The target is a transglycosylase SLT domain-containing protein, and its site combines a helical surface with neighboring loops. The binder is a 65-residue minibinder that meets it with two helices. All structures and binding effects here are computed rather than measured.

Target sequence: MASIASKATCIVLASLASAATNTTNTTNTTRIDLNPNAKGACQPTRSGPHACGPNGSQDWLNTGVRGNGWDPPSLDVRNITHIPLKAFYKGVGSPCEKYDRFFKISGMKYDVDPAMLAFIAFHESSCNADAPGPAPGLFQCDPSNCQNGMKQCQRPIMENSDCGAHVLRVALNRAGGNIVYALGLYNGWFTAGDRTGLNGGRGLTEEYPCSGEGRAYRVPPDLNYLHDMLNGWFQGYDMRSEDASTGGTYYCHKH

Starting binder: DKVANLLAYVVAESVIEYKYDPELTKEKAIEDLEKELKGFAKIGVITKKQAKDAAEDLKKKLAAL

Predicted starting complex, target first:
């Protein structure tokens, strides 16, 4: 009987190995592998009205936002293209390295990729365990999600990391392992057919974000979130130094 | 087994880092993993035997390159 751990390990290694450029077209080994399961992938990551990156085009990730409401495409969390953790720590993610053991332990506990936790923590707090706010700490985890009955879990850091990993695991389970859907859920997006009442059940659309009021409240950059995560932070780009709102133009560009 | 998944993960990451970073030597990659595994063993996440076996696994994988 093959152990589940052995199969999961092989699947993870194969995903990471494919990011190591083992394709038949290896004469151009300077190129980063594009995610073969993503539509409209490109390299390098590009901002603007036709934004794309290794994990697909922004238009594909935002499917439905310009029409009948967000209808997330499917990309299995085990098949995403991302840089290795060590490469992340050598670049933009250097503040995260001191928390590496927490990401790995939480990843083990909640069956999530420790690299994903590092990317999320960097996005949420720049890996600052003292980051303030109503949900303070490394993962900016809402106190209602603290594990083990805790009323807050900014500290100990292990509990904050477990909180972030738990939230991601819940999102992944709800999304059936679809990382595009899970990240959208993590960021408060809702799909077409969600009958919570917004937009007549159409799901998230660009209508409000790209309205005059939405633009005035700087809402359009929120529509860049999936591209910024999957094609930016996951690739080791410093999205703080790149104007993700250049794209306000990602969707707000009239056609 | 969650521990086995963790050990496979950190060994695989070390192999990928070696392939990714042209300045990283096999010896340094092994040394870095051994330090990491010691840390996990010290806090009780893995046993000392598991740490040793994982380090040996990395040595074998790097030698095949």
């Amino acid at each position: 009987m093959a152990s589940i751990a052995s199969k999961a390990t092989c699947i993870v290694l194969a995903s990471l190995a494919s990011a190591a450029t083992n394709t038949t077209n290896t004469t151009n080994t300077t190129r980063i592998d594009l995610n073969p399961n993503a539509k409209g992938a490109c390299q390098p990551t590009r901002s603007g009205p036709h934004a794309c990156g290794p994990n697909g085009s922004q238009d594909w990730l935002n499917t439905g936002v310009r029409g009948n409401g967000w209808d997330p495409p499917s990309l299995d969390v085990r098949n995403i293209t991302h840089i290795p953790l060590k490469a992340f720590y050598k670049g933009v993610g250097s503040p995260c390295e001191k928390y590496d053991r927490f990401f790995k332990i939480s990843g083990m506990k909640y069956d999530v990729d420790p690299a994903m936790l590092a990317f999320i923590a960097f996005h949420e707090s720049s890996c600052n365990a003292d980051a303030p706010g109503p949900a303070p700490g490394l993962f900016q985890c809402d106190p209602s999600n603290c594990q083990n009955g805790m009323k807050q879990c900014q500290r100990p850091i292990m509990e904050n990391s477990d909180c972030g990993a738990h939230v991601l695991r819940v999102a992944l389970n709800r999304a059936g392992g679809n990382i595009v859907y899970a990240l959208g859920l993590y960021n408060g997006w809702f799909t077409a057919g969600d009958r919570t009442g917004l937009n007549g059940g159409r799901g998230l659309t660009e209508e409000y974000p790209c309205s005059g009021e939405g633009r005035a409240y700087r809402v359009p950059p929120d529509l860049n979130y999936l591209h910024d995560m999957l094609n930016g932070w996951f690739q080791g780009y410093d999205m703080r130094s790149e104007d993700a709102s250049t794209g306000g133009t990602y969707y707000c560009h009239k056609h | 087994d969650k521990v086995a998944n963790l050990l496979a993960y950190v060994v695989a990451e070390s192999v990928i880092e070696y392939k990714y970073d042209p300045e990283l030597t096999k010896e340094k990659a092994i040394e870095d993993l051994e330090k990491e595994l010691k840390g996990f063993a010290k806090i009780g996440v893995i046993t000392k035997k598991q740490a040793k076996d994982a380090a040996e696994d990395l040595k074998k994988k790097l030698a095949a390159l």

The site offers nonpolar surface at target Pro84, Ile105, Met108 and Pro114, among charged residues such as Lys86, Lys90, Lys104 and Asp113. Each mutant is made from, and compared with, the best design so far, called the incumbent.

Between the starting design and the mutant taking tyrosine 9 to tryptophan, the better predicted binder is the mutant, by far. On the binder's first helix, Tyr9 rests on target Pro114 and hydrogen-bonds to Asp113. Tryptophan gives up that bond but spans both Pro114 and Lys104, suggesting that its larger ring covers this surface better. The binder also shifts, and its Asp32 forms a salt bridge with target Lys86. This mutant becomes the incumbent.

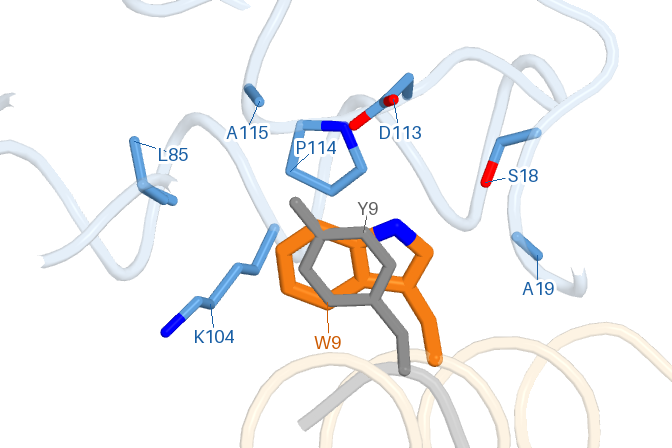
Tyrosine 9 (gray) to tryptophan (orange), with target residues including Lys104, Asp113 and Pro114 in blue. Throughout, dashed lines are the polar contacts of just the one model drawn; a bond that most other predictions lack is treated as absent in the text.

Change aspartate 32 to tryptophan and you get a decline in predicted binding. The new ring lies against target Lys86, but the salt bridge to that lysine is gone. Charge pairing seems to be worth more here than bulk, and Asp32 stays.

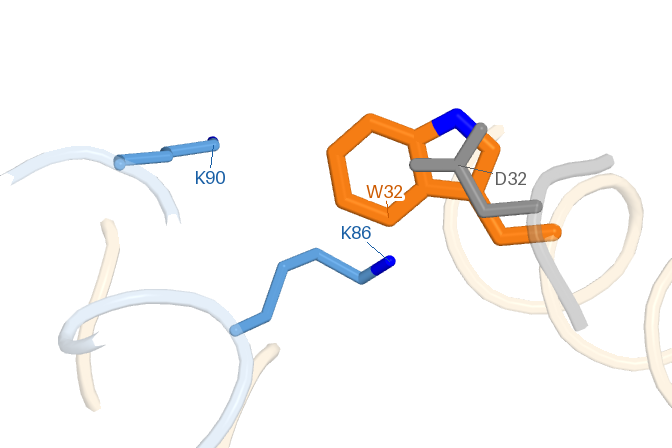
Aspartate 32 to tryptophan, beside target Lys86 and Lys90.

The computed outcome of glutamate 13 to alanine is a large loss. Glu13, on the binder's first helix, hydrogen-bonds to the backbone of target Leu85, whereas alanine makes no lasting contact. New contacts from binder Trp9 and Glu17 do not compensate, so that backbone bond is probably an anchor.

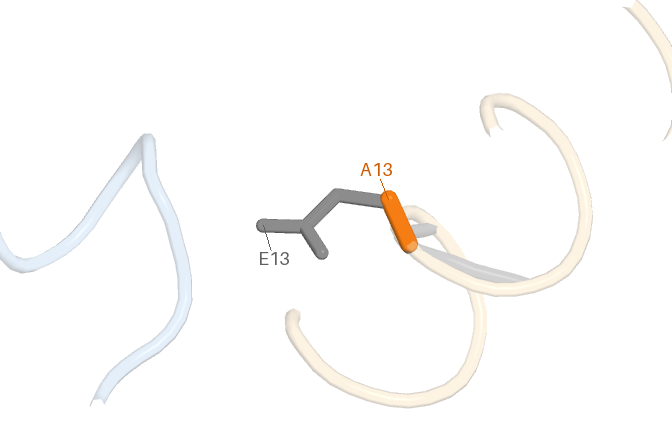
Glutamate 13 to alanine, with the old binder overlaid on the new pose and no target residue near enough to draw.

For leucine 6 to tryptophan, the predicted effect on binding is unfavorable. Both side chains reach from the first helix to target Lys104 and Met108, and tryptophan adds a hydrogen bond to the Lys104 backbone. However, the binder moves, and among the contacts exchanged, its Trp9 leaves target Lys104 and its Glu17 loses a bond to the target backbone. The bigger ring may displace its neighbors.

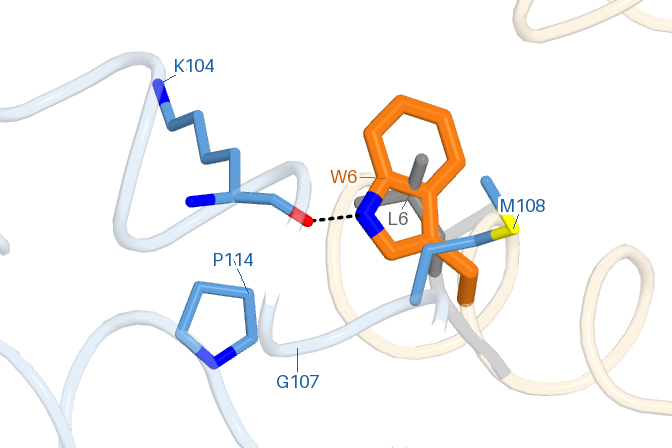
Leucine 6 to tryptophan, overlaid near target Lys104, Met108 and Pro114.

The valine 10 to leucine mutant is modelled as an improved binder. Valine, on the first helix, only grazes target Lys104, while the longer leucine settles against it, plausibly using the hydrocarbon stretch beneath the lysine's charged tip. In the adjusted pose, binder Trp9 hydrogen-bonds to target Asp113, though binder Lys2 leaves target Met108. Leu10 joins Trp9 in the incumbent.

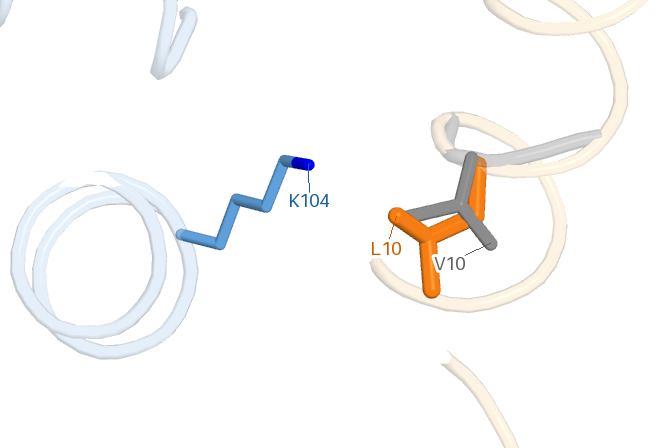
Valine 10 to leucine, overlaid beside target Lys104.

Set lysine 2 to threonine against the incumbent, and the prediction favors the incumbent. Near the start of the first helix, Lys2 lies along target Lys109 and hydrogen-bonds to its backbone. Threonine touches target Met108 instead as the binder repositions, perhaps because it is too short to keep the original contacts.

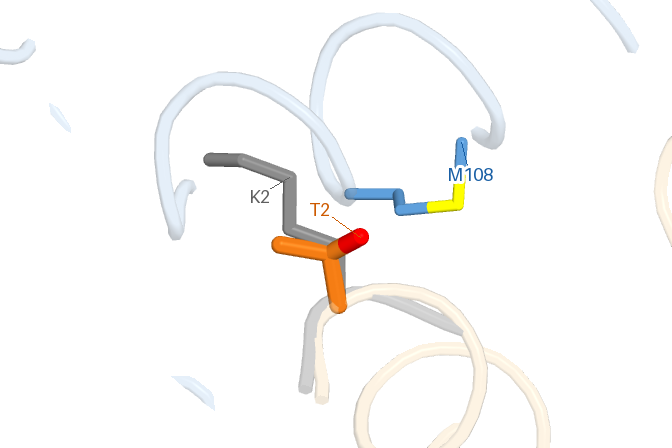
Lysine 2 to threonine, overlaid beside target Met108.

Mutate tryptophan 9 to glutamate and expected binding falls steeply. The indole had covered target Lys104 and Pro114 and bonded to Asp113. The mutant cannot be placed reliably, so its contacts are unknown, but removing a broad ring and bringing negative charge toward an aspartate could both contribute.

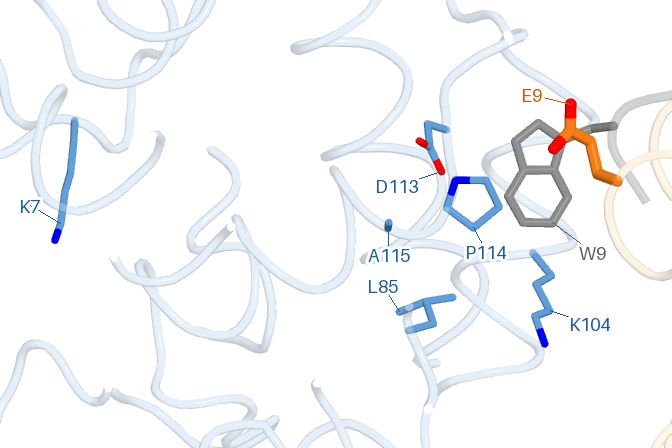
Tryptophan 9 to glutamate, with target residues including Lys104, Asp113 and Pro114.

The result of leucine 24 to lysine is a loss of predicted binding. Leu24 sits in a binder loop without any persistent hold on the target. Lysine brings a positive charge close to target Lys86, and the binder shifts, parting its Phe40 from target Ile105. Repulsion is the likely cause, showing how a position outside the interface can still matter.

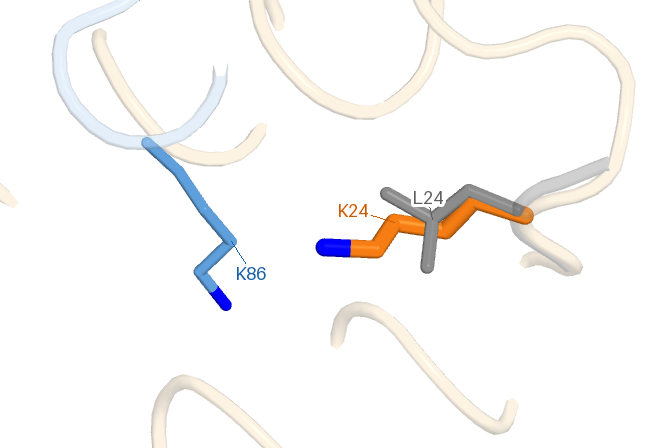
Leucine 24 to lysine, overlaid near target Lys86.

Lysine 2 to glutamate registers as unfavorable for computed binding. Like threonine, glutamate meets target Met108 and gives up both the packing and the backbone bond at Lys109. In both mutants, binder Glu36 also stops resting on target Lys104. Since neutral and acidic replacements each fall short, losing the lysine probably matters more than what replaces it.

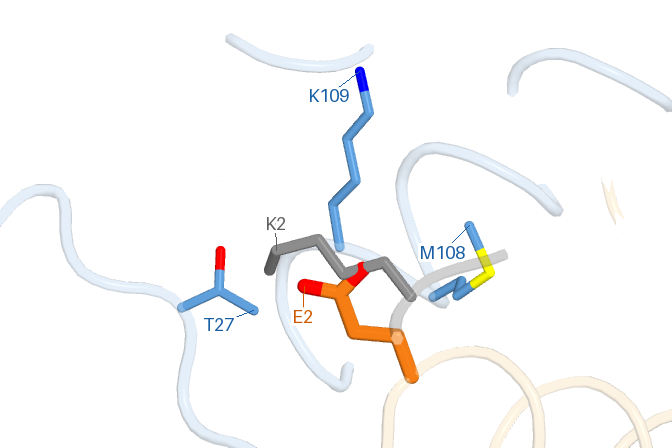
Lysine 2 to glutamate, near target Met108 and Lys109.

The isoleucine 43 to tyrosine mutant is predicted to be a poorer binder. Either side chain reaches from the second helix to target Arg101, but with tyrosine present, binder Phe40 loses its own contact with that arginine. The two rings, about one helical turn apart, may compete for space.

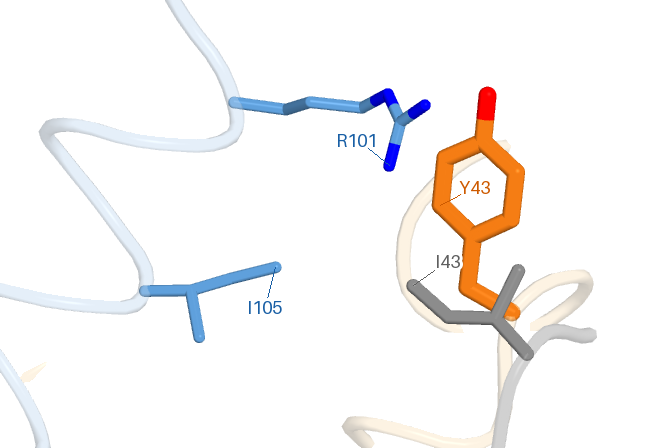
Isoleucine 43 to tyrosine, beside target Arg101 and Ile105.

Of the incumbent and the tyrosine 20 to phenylalanine mutant, neither is the clearly better predicted binder. At the end of the first helix, both rings lie on target Pro84 and Ala87, and phenylalanine adds Ile83 in a shifted pose. The hydroxyl appears dispensable, but Tyr20 is retained.

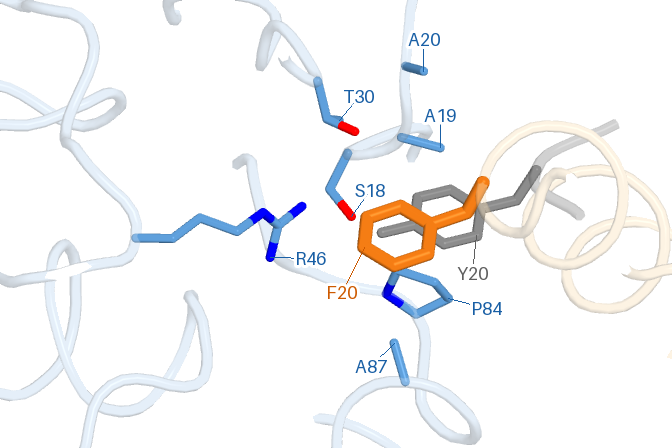
Tyrosine 20 to phenylalanine, with target residues including Pro84 and Ala87.

Turn phenylalanine 40 to glutamate and you get a sharp drop in modelled binding. From the second helix, Phe40 covers target Arg101, Lys104 and Ile105. Glutamate offers only a salt bridge to Arg101, and as the binder moves, its Trp9 loses target Lys104 and the bond to Asp113. Here a charge pair seems a poor substitute for nonpolar packing.

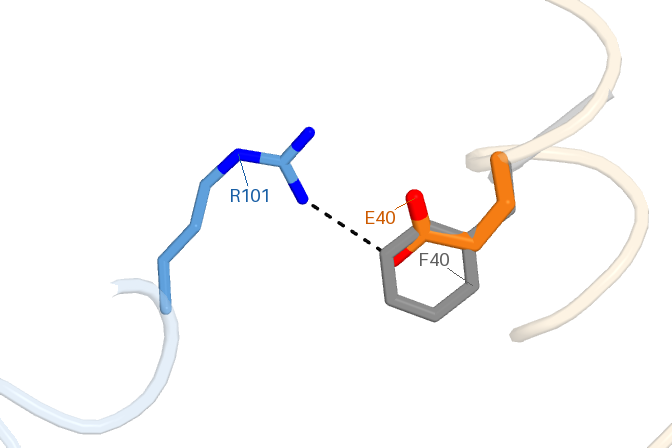
Phenylalanine 40 to glutamate, overlaid beside target Arg101.

The outcome of phenylalanine 40 to tyrosine is a predicted loss. The ring keeps target Lys104 and Ile105 but leaves Arg101, and the altered pose separates binder Val45 from target Ile105. Together with the larger penalty for glutamate, this suggests that the patch prefers a ring with no polar tip.

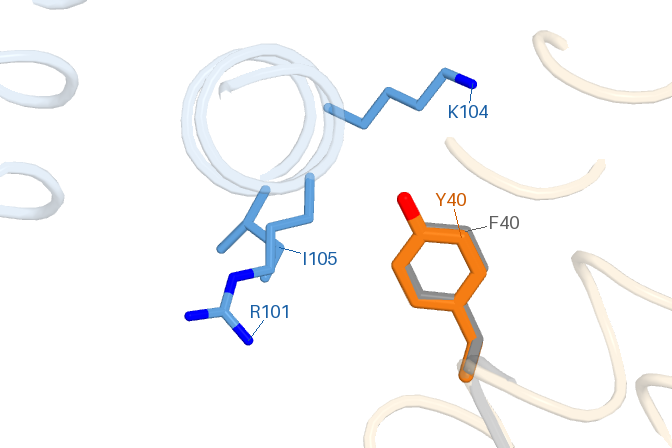
Phenylalanine 40 to tyrosine, overlaid among target Arg101, Lys104 and Ile105.

For tryptophan 9 to phenylalanine, the computed effect is strongly unfavorable. Phenylalanine still touches target Lys104 and Pro114, but it cannot hydrogen-bond to Asp113, and the pose changes. That bond is unlikely to be the whole explanation, because tryptophan outranked tyrosine without it. The indole's size and shape probably count too.

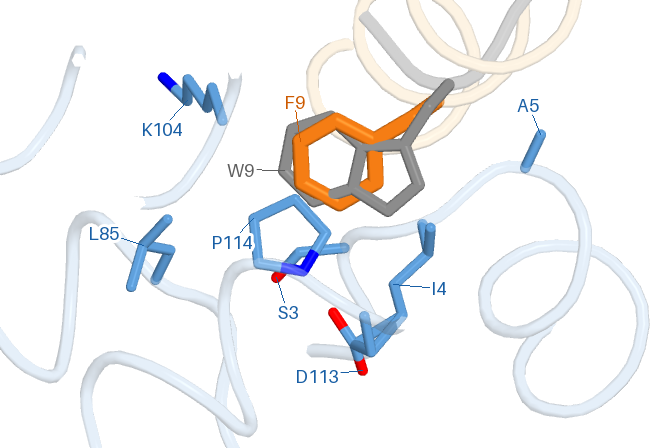
Tryptophan 9 to phenylalanine, with target residues including Leu85, Lys104, Asp113 and Pro114.

The leucine 6 to aspartate mutant is expected to be a much weaker binder. Leucine had nestled against target Lys104 and Met108, and no dependable arrangement emerges for aspartate. With tryptophan also disfavored, a reasonable inference is that this position needs a medium-sized nonpolar side chain.

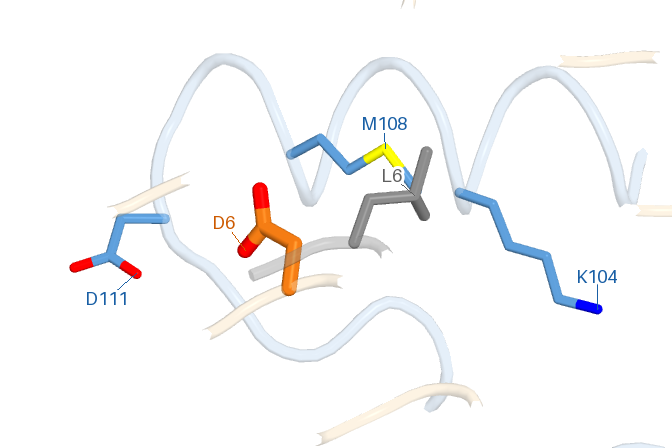
Leucine 6 to aspartate, with target Lys104, Met108 and Asp111.

Compare glutamate 36 to arginine with the incumbent, and the incumbent is predicted to bind far better. Glu36, on the second helix, sits near the like charge of target Asp100, but also leans on target Lys104 and forms a salt bridge with it. Arginine replaces that attraction with two neighboring positive charges. The lysine appears to dominate the charge preference here.

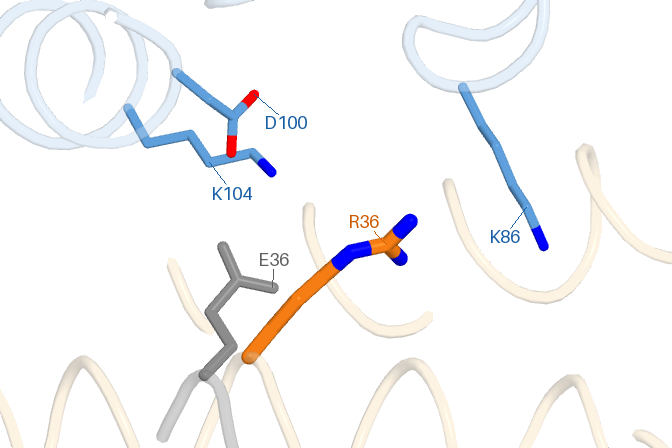
Glutamate 36 to arginine, near target Lys86, Asp100 and Lys104.

Change isoleucine 16 to histidine and predicted binding improves. Ile16, on the first helix, touches only target Pro84, while histidine also reaches the loop residues Pro36, His82 and Ile83. Its flat, polar ring may fit these loops better. The accompanying shift could help as well: binder Lys2 gains target Met108 and a salt bridge to Asp111, and binder Asn5 meets target Arg31, although binder Glu36 loses its packing on target Lys104. His16 is carried forward.

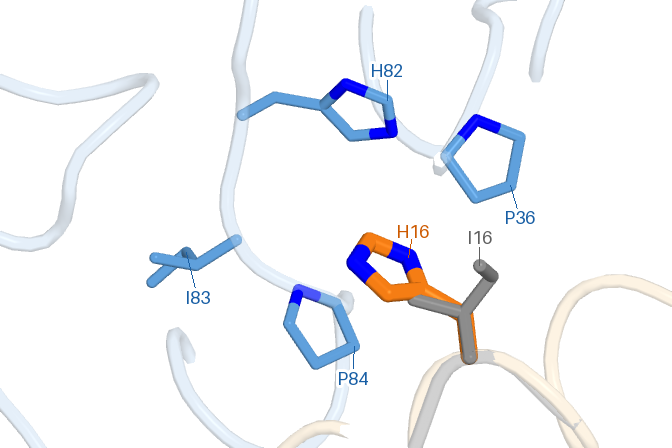
Isoleucine 16 to histidine, overlaid among target Pro36, His82, Ile83 and Pro84.

The result of asparagine 5 to alanine is essentially no change in computed binding. Asn5, on the first helix, rests against target Arg31, which alanine merely brushes. That contact seems to contribute little, and the incumbent stays.

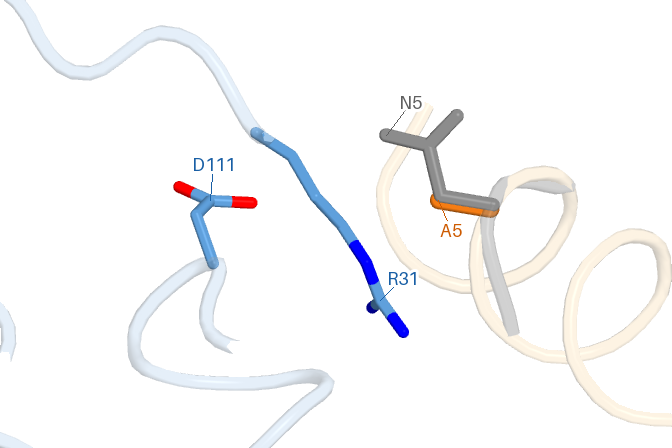
Asparagine 5 to alanine, near target Arg31 and Asp111.

The best design overall combines tyrosine 9 to tryptophan, valine 10 to leucine and isoleucine 16 to histidine. It is predicted to bind far better than the start, with a confidently modelled interface.

Final binder: DKVANLLAWLVAESVHEYKYDPELTKEKAIEDLEKELKGFAKIGVITKKQAKDAAEDLKKKLAAL

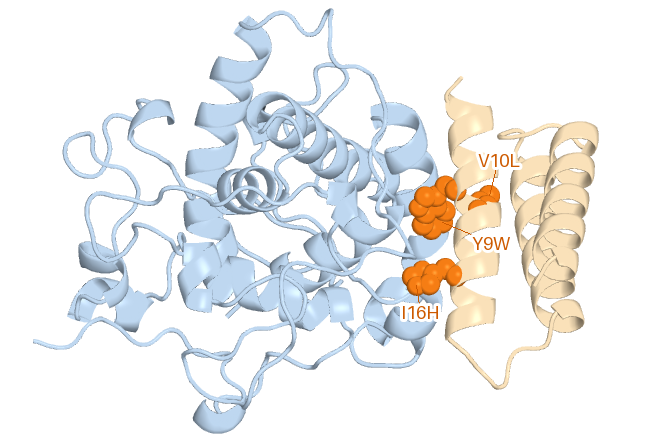
The whole final complex, with the target pale blue, the binder pale orange and the side chains that differ from the start as orange spheres.

Against this target, the predictions favor a binder that surrounds target Lys104 and covers the nearby nonpolar surface. That means tryptophan at binder position 9, leucines at 6 and 10, phenylalanine at 40, and glutamate at 36 to pair with the lysine's charge. Toward the target's loops, they favor binder Glu13 and Lys2 for hydrogen bonds to the backbone, and His16 for broad contact around target Pro84. Binder Asp32 suits target Lys86, while position 20 accepts tyrosine or phenylalanine and position 5 tolerates alanine.

The predictions argue against positive charges near target Lys86 or Lys104, acidic side chains at binder positions 6, 9 or 40, a smaller ring at 9, and trimming Glu13. They also disfavor tryptophan at 6 or 32 and tyrosine at 40 or 43, where the larger side chain comes at the expense of existing contacts.